Engineer: What is the target, and where does the binder sit?

Analyst: It is acyl carrier protein phosphodiesterase, possibly just one domain. The site is mostly helical, with hydrophobic side chains among charged ones. Every structure and outcome here is computed by a prediction model, so real binding may differ.

Engineer: The target sequence is MNFLAHLHIAHHCQSSLLGNLLGDFVKGDPTEQYPQSLVQGIRLHRWVDAYTDSHPVMKAAKSLFPSQQQRFAPIALDLFWDHCLVNTWSNWHAEPLGQFLTHAQQGIAEESTSALPERFVRVNRAMWQGEWLASYAELANIRYALSKMAQRSPRMQPLAYSAQGLEDNYTELQALFAVLYPDVLEKAKRRSL

The starting minibinder, with two helices, is QEEFSDEELFELAMLRKFKKRLRREFKNDGDFDPEEYEALMQELRFTLAGFGDDDDFDDDDDF

Folding the sequences together gives this model.
Amino acid sequence: MNFLAHLHIAHHCQSSLLGNLLGDFVKGDPTEQYPQSLVQGIRLHRWVDAYTDSHPVMKAAKSLFPSQQQRFAPIALDLFWDHCLVNTWSNWHAEPLGQFLTHAQQGIAEESTSALPERFVRVNRAMWQGEWLASYAELANIRYALSKMAQRSPRMQPLAYSAQGLEDNYTELQALFAVLYPDVLEKAKRRSL
Amino acid sequence: QEEFSDEELFELAMLRKFKKRLRREFKNDGDFDPEEYEALMQELRFTLAGFGDDDDFDDDDDF
């Protein structure tokens, strides 16, 4: 799951939106570094990613890619799940996406502390100013992002190829999201209770 | 570069997530070739070091 899905799952679970964005930016055990609400949000983020990665749907989705790409496909799929969420948004949430994002941005700003990791502060600012979450409605933006990451190293080249795998398998992957996402929402909610 | 573009900061975030996922896959998948794993992890460490991110990241929860 990527940023939008983590925000939506956080809202669904009545968890800290800020804590759920911090999940990839906080090293080690957050318990003594942050307020309890942020700690619970970081833990929910980590749980969602671990649950998704081991999900039977994720195994089915990976199998649609050539074998040499399958280790890289989950990165492409993280972006693709957010794409599916954007394009089917009204199935999952009553507020229009733009209104949800406006409220989420405001809530994150109100929750923010002076002790946040510098790289998170920069990424968070860029994400909202660049409107990244809404931009995933366009599959071309996902392809571009994967191609840029692939240019970092020859060994990362399968990331660019996995963008083609999203296009080649679009309808089946979208159907897999429709199975995956309600299960993730339910299990995340039950865990938060 | 000391200053990274917004696009490069997004790449950093995604590469961190990829590293965590590979570590999790290696722990959970008995068929993951250890030589393939070490090669990918070494490449990710080199790429992340280019962003100034040389800390090992093991907070994917032992939960």

What happens on changing binder Asp6 to Ser? The aspartate rests against target Ala126.

Analyst: Predicted affinity increases, making this the baseline. Ser6 hydrogen-bonds to target Trp132, and binder Leu9 gains contact with that ring and Ala126. The small, uncharged side chain probably lets the helix settle closer.

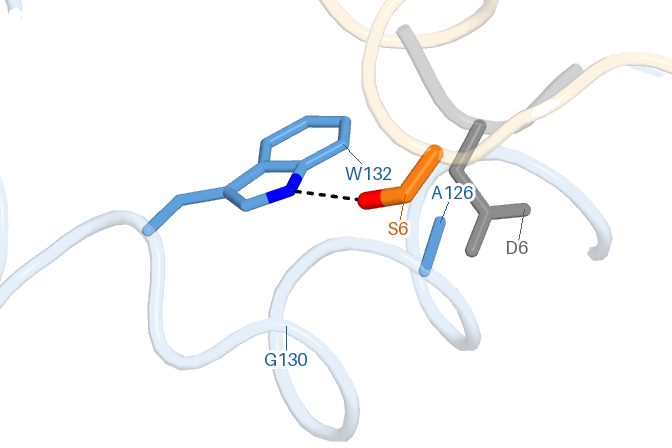
Asp6 to Ser near target Ala126, Gly130 and Trp132, with the old side chain gray, the new orange and target residues blue. Throughout, dashed lines are the polar contacts of just the one model drawn; the text follows the consensus of the predictions, so the two can differ.

Engineer: And Glu8 to Tyr? The glutamate forms a salt bridge with target Arg152.

Analyst: This variant is predicted to bind more weakly and is dropped. Tyrosine lies against Arg152, but that contact apparently cannot make up for the charge pair.

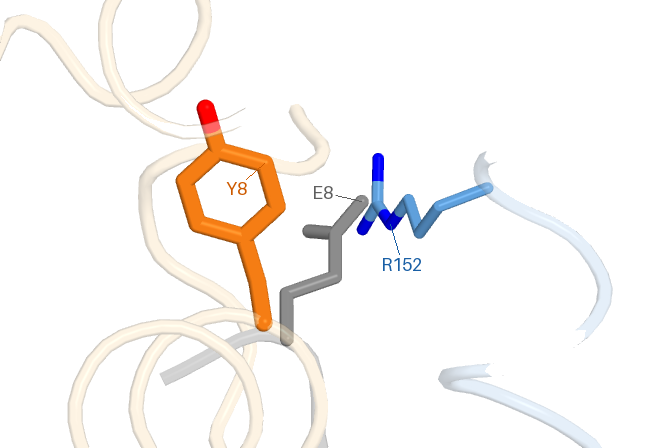
Glu8 to Tyr beside target Arg152.

Engineer: What about Glu11 to Tyr with Glu25 to Thr? Glu11 touches target Lys148 and Met149 and pairs with Arg152; Glu25 pairs with target Lys62 and Arg71.

Analyst: Predicted affinity decreases, so neither stays. Tyr11 adds contact with target Ala145, while Thr25 only grazes Lys62. Losing the salt bridges and binder Ser6's hydrogen bond may contribute, but the replacements cannot be judged separately.

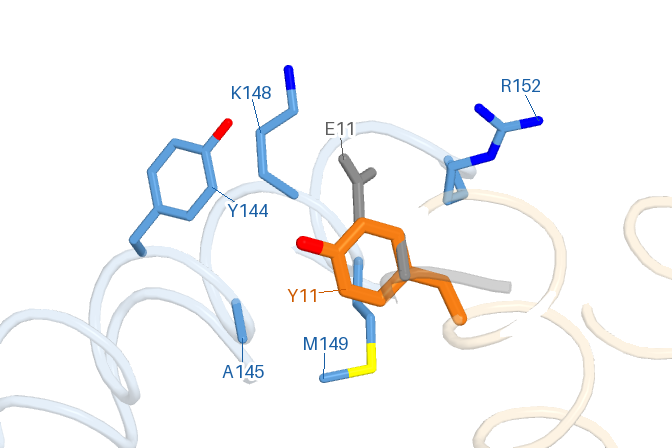
Glu11 to Tyr among target Ala145, Lys148, Met149 and Arg152.

Engineer: Suppose those same Lys62 and Arg71 bridges meet a single replacement, Glu25 to Asp?

Analyst: Predicted affinity is essentially unchanged, and the baseline stands. The shorter acid hardly reaches Arg71 and loses both bridges, suggesting they contribute little.

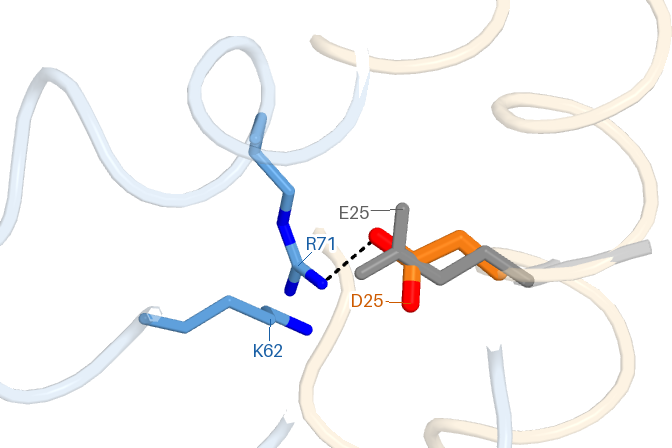
Glu25 to Asp near target Lys62 and Arg71.

Engineer: How about Lys17 to Arg with Glu43 to Asp? Lys17 bonds to the target's Met1 backbone, Asp24 and Asp49. Glu43, in the second helix, hydrogen-bonds to target Ser153 and touches Arg155 and Met156.

Analyst: The pair is predicted to bind more tightly and becomes the baseline. Arg17 keeps those partners and adds target Asp78, its broad guanidinium group spanning three acids. Asp43 holds Ser153 and now pairs with Arg155. Either new bridge could explain the gain.

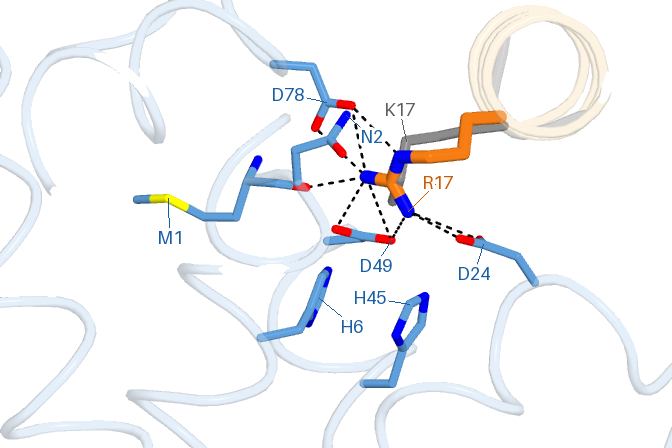
Lys17 to Arg among target Met1, Asp24, Asp49 and Asp78.

Engineer: Take Ser6 to Val, Arg21 to Phe, Arg24 to Met and Thr47 to Asp. Ser6 bonds to target Trp132, both arginines pair with target Asp53, Arg21 also with Asp78, and Thr47 touches target Arg152.

Analyst: Predicted affinity decreases sharply, and all are discarded. Val6, Phe21 and Met24 still touch the target but make none of those polar bonds, and Asp47 has no stable contact. Leaving target Asp53 against two nonpolar side chains may be especially costly.

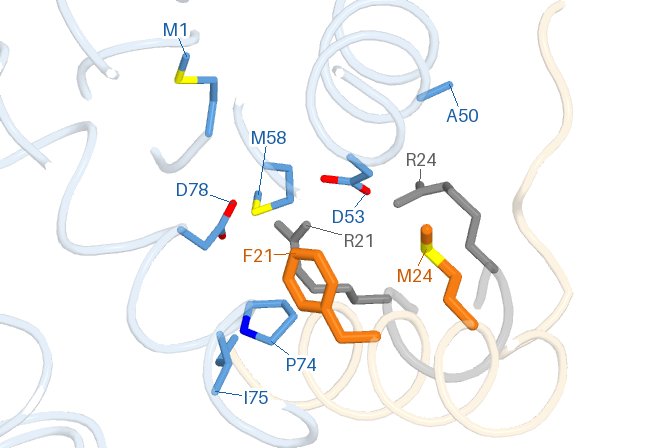
Arg21 to Phe and Arg24 to Met near target Asp53, Pro74, Ile75 and Asp78.

Engineer: What of Asp55 to Glu, in the binder's tail? The aspartate just brushes target Lys27.

Analyst: Modelled binding holds level, so Asp55 stays. Glutamate pairs with target Arg119, but a bridge from a presumably flexible tail may be worth little.

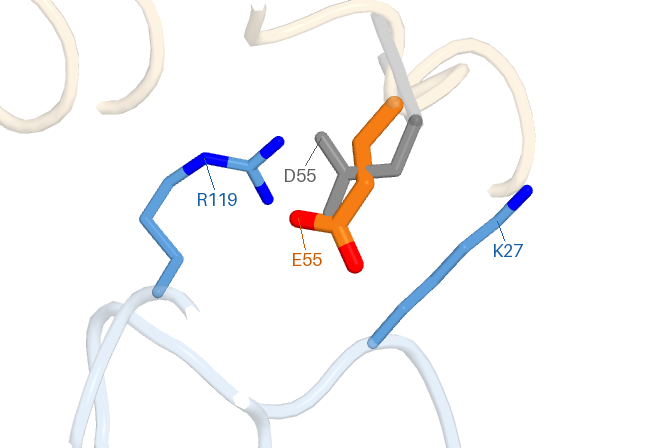
Asp55 to Glu near target Lys27 and Arg119.

Engineer: Consider Leu9 to Met, Arg21 to Tyr, Ala39 to Leu and Phe63 to Trp. On the target, Leu9 touches Ala126 and Trp132, Arg21 pairs with Asp53 and Asp78, Ala39 meets Arg155, and Phe63 meets Gly28 and Asp29.

Analyst: Predicted affinity increases, and all four enter the baseline. Met9 extends to target Arg122 and Val123. Tyr21 covers target Pro74 and Ile75 and hydrogen-bonds to Asp78, which phenylalanine cannot do. Leu39 stays against Arg155, while Trp63 finds no steady partner. Fuller packing probably helps, though no single replacement can be credited.

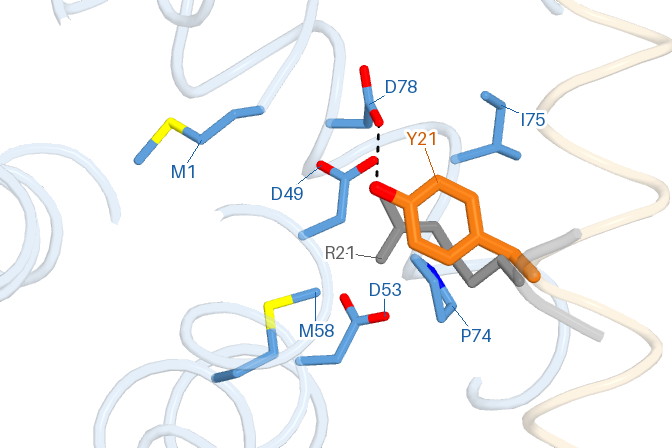
Arg21 to Tyr beside target Asp53, Pro74, Ile75 and Asp78.

Engineer: And Arg17 to Tyr, Leu40 to Thr, Phe51 to Asp and Asp62 to Ser? Arg17 bridges three target acids, Leu40 touches target Phe72 and Arg155, Phe51 lies on Arg152, and Asp62 skims Arg46.

Analyst: This variant is predicted to bind far more weakly and is dropped. Its placement is too uncertain to read new contacts. Removing the charge at the acid cluster along with two hydrophobic side chains is a plausible cause.

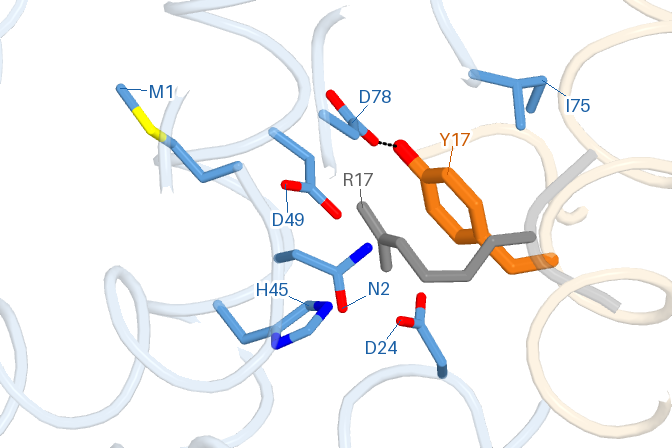
Arg17 to Tyr with target Asp24, Asp49 and Asp78.

Engineer: What about Tyr21 to Lys, Glu25 to Gly, Asp33 to Thr and Asp55 to Glu? Tyr21 bonds to target Asp78, Glu25 pairs with target Lys62, Asp33 is free, and Asp55 now pairs with target Lys27 and Arg119.

Analyst: Predicted affinity hardly moves, and the baseline remains. Lys21 covers the same patch as tyrosine and bridges Asp53 and Asp78, so it may be a fair substitute. Gly25 and Thr33 make no lasting contact, and Glu55 keeps only Arg119.

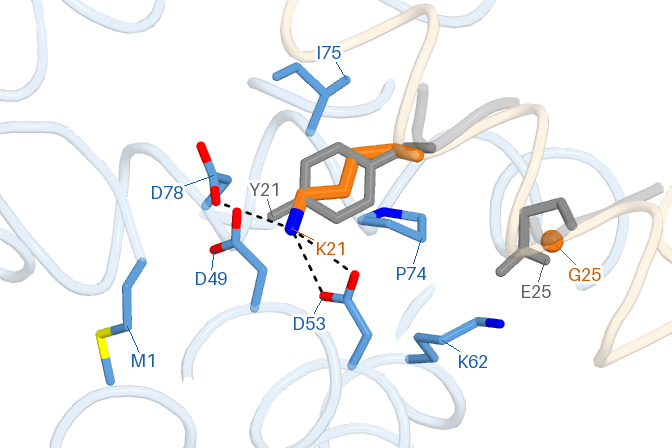
Tyr21 to Lys and Glu25 to Gly near target Asp53, Lys62, Pro74 and Asp78.

Engineer: How do Phe4 to Leu, Glu11 to Ala, Phe18 to His and Phe57 to Leu fare? On the target, Phe4 grazes Arg122, Glu11 pairs with Arg152, Phe18 nestles among Phe72, Ile75, Met149 and Leu159, and Phe57 touches Lys27.

Analyst: Predicted affinity decreases, so none is kept. The binder shifts, and His18 bonds to target Asp78, retaining only Ile75 from the hydrophobic pocket. Ala11 loses the bridge, Leu57 loses contact, and Leu4 remains marginal. The lost pocket packing and charge pair are the likeliest causes.

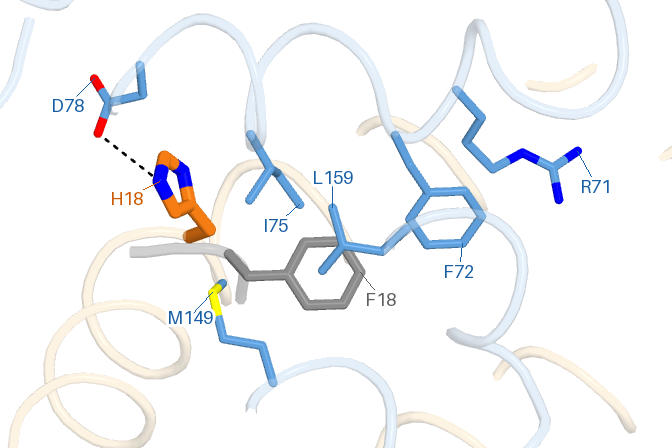
Phe18 to His among target Phe72, Ile75, Asp78, Met149 and Leu159.

Engineer: And Glu11 to Leu with Gly50 to Glu? Glu11 has its bridge to target Arg152, while Gly50 has no regular partner.

Analyst: The pair is predicted to bind more weakly and is set aside. Leu11 still touches target Lys148 and Met149, and Glu50 takes over Arg152. Moving the acid apparently fails to compensate. All three variants lacking Glu11 suffer, although each has other replacements.

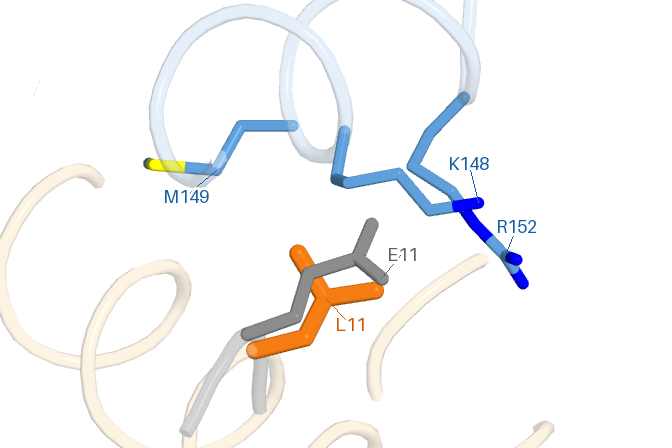
Glu11 to Leu beside target Lys148, Met149 and Arg152.

Engineer: What about Leu12 to Tyr with Asp59 to Ser? Leu12 has no stable contact, and Asp59 touches target Lys27.

Analyst: The predicted affinity is similar, and neither is adopted. Tyr12 reaches target Val123 while Ser59 lets go, perhaps an even trade.

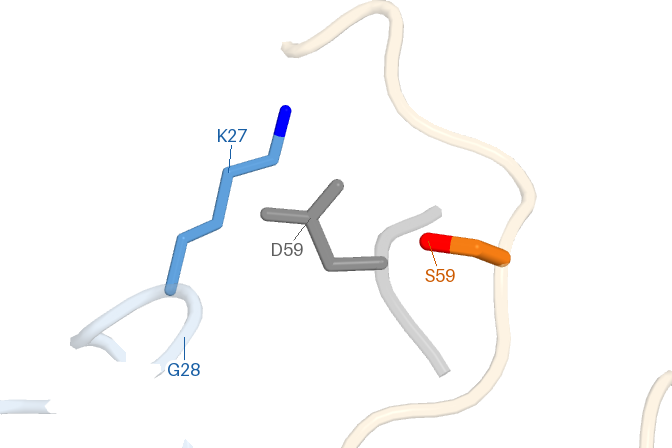
Asp59 to Ser near target Lys27 and Gly28.

Engineer: Take Met14 to Gln with Thr47 to Ile. Met14 contacts target Asn2, Phe3, Leu79 and Met149; Thr47 touches target Arg152.

Analyst: No clear change in binding is predicted, so the baseline holds. Gln14 gives up Phe3 but hydrogen-bonds to Asn2, and Ile47 adds target Met156. These effects may offset each other.

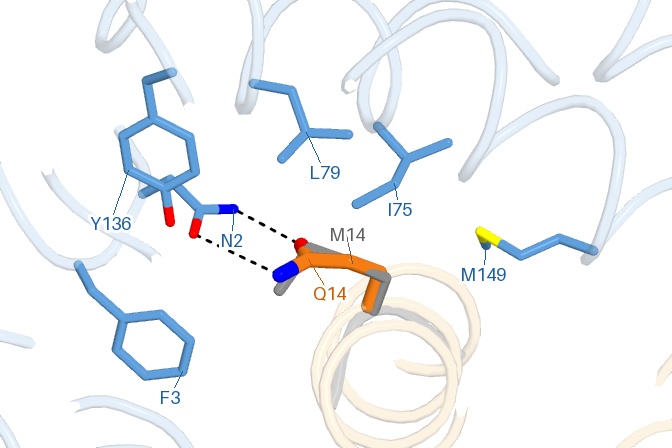
Met14 to Gln among target Asn2, Phe3, Leu79 and Met149.

Engineer: And Asp62 to Glu, where the aspartate scarcely meets target Arg46?

Analyst: Predicted affinity stays about the same, and Asp62 remains. Glutamate has no steady partner, consistent with a loose tail.

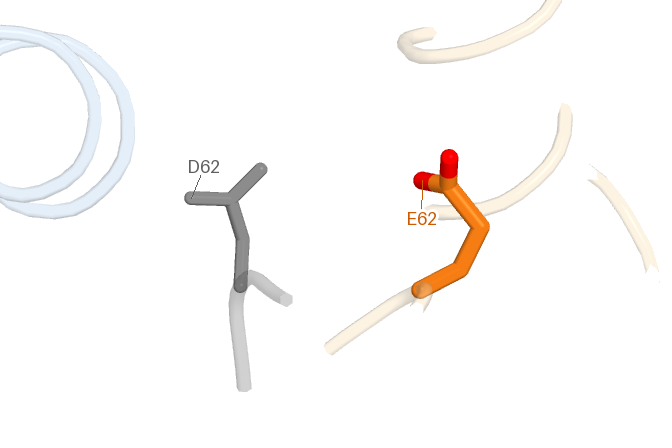
Asp62 to Glu, with the old binder laid onto the new pose and no target residue close enough to draw.

Engineer: What of Ser6 to Pro, Arg24 to Lys, Leu39 to Glu and Asp55 to Glu? Their target partners are, respectively, Trp132, Asp53, Arg155, and Lys27 with Arg119.

Analyst: The variant is predicted to bind about as tightly and is not retained. Pro6 bonds to Trp132 through its backbone and touches target Gln129 and Gly130. Lys24 and Glu55 preserve their bridges, and Glu39 adds one with Arg155. Keeping the same partners probably explains the tolerance.

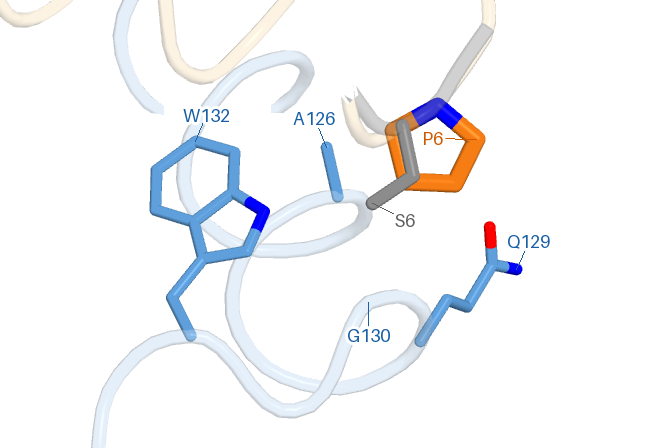
Ser6 to Pro near target Ala126, Gln129, Gly130 and Trp132.

Engineer: How about binder Lys27 to Arg? The lysine has no lasting target contact.

Analyst: Predicted affinity is much the same, so lysine stays. Arginine likewise finds no partner, which presumably makes the swap neutral.

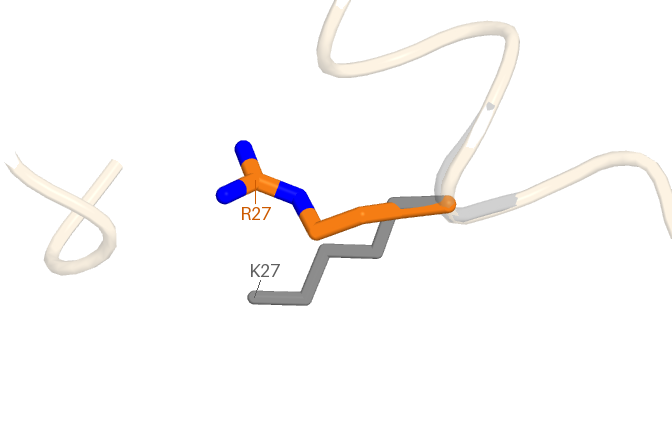
Binder Lys27 to Arg, with no target residue close enough to draw.

Engineer: Which design comes out best?

Analyst: The baseline carrying Ser6, Met9, Arg17, Tyr21, Leu39, Asp43 and Trp63. It is predicted to bind far more tightly than the start, with a confidently modelled interface.

Its sequence is QEEFSSEEMFELAMLRRFKKYLRREFKNDGDFDPEEYELLMQDLRFTLAGFGDDDDFDDDDDW

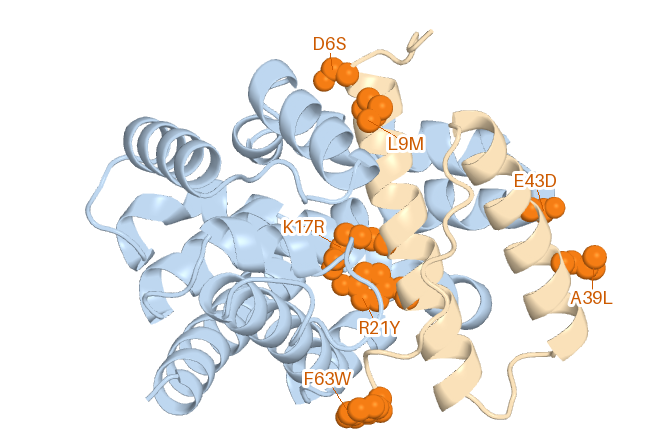
The final complex, target pale blue and binder pale orange, with side chains that differ from the start as orange spheres.

Engineer: So what does this target want from a binder?

Analyst: The predictions favor a first helix that matches both hydrophobic and charged patches. Binder position 6 suits a small residue that hydrogen-bonds to target Trp132, with Met9 and Phe10 packed alongside. Phe18 fills the pocket at target Phe72 and Ile75. The target's acids favor arginine at binder position 17, a positive charge at 24, and tyrosine or lysine at 21, which combine packing with a bond to Asp78. Glu8 and Glu11 suit the basic region around target Arg152. In the second helix, Leu40 covers target Phe72, and Asp43 engages Ser153 and Arg155.

The predictions argue against removing the acids at binder positions 8 and 11, stripping charge and hydrogen bonding from the side chains facing the target's acids, or making position 18 polar, though much of this evidence comes from combined replacements. Conservative changes at binder positions 25 and 27 or in the tail offer little.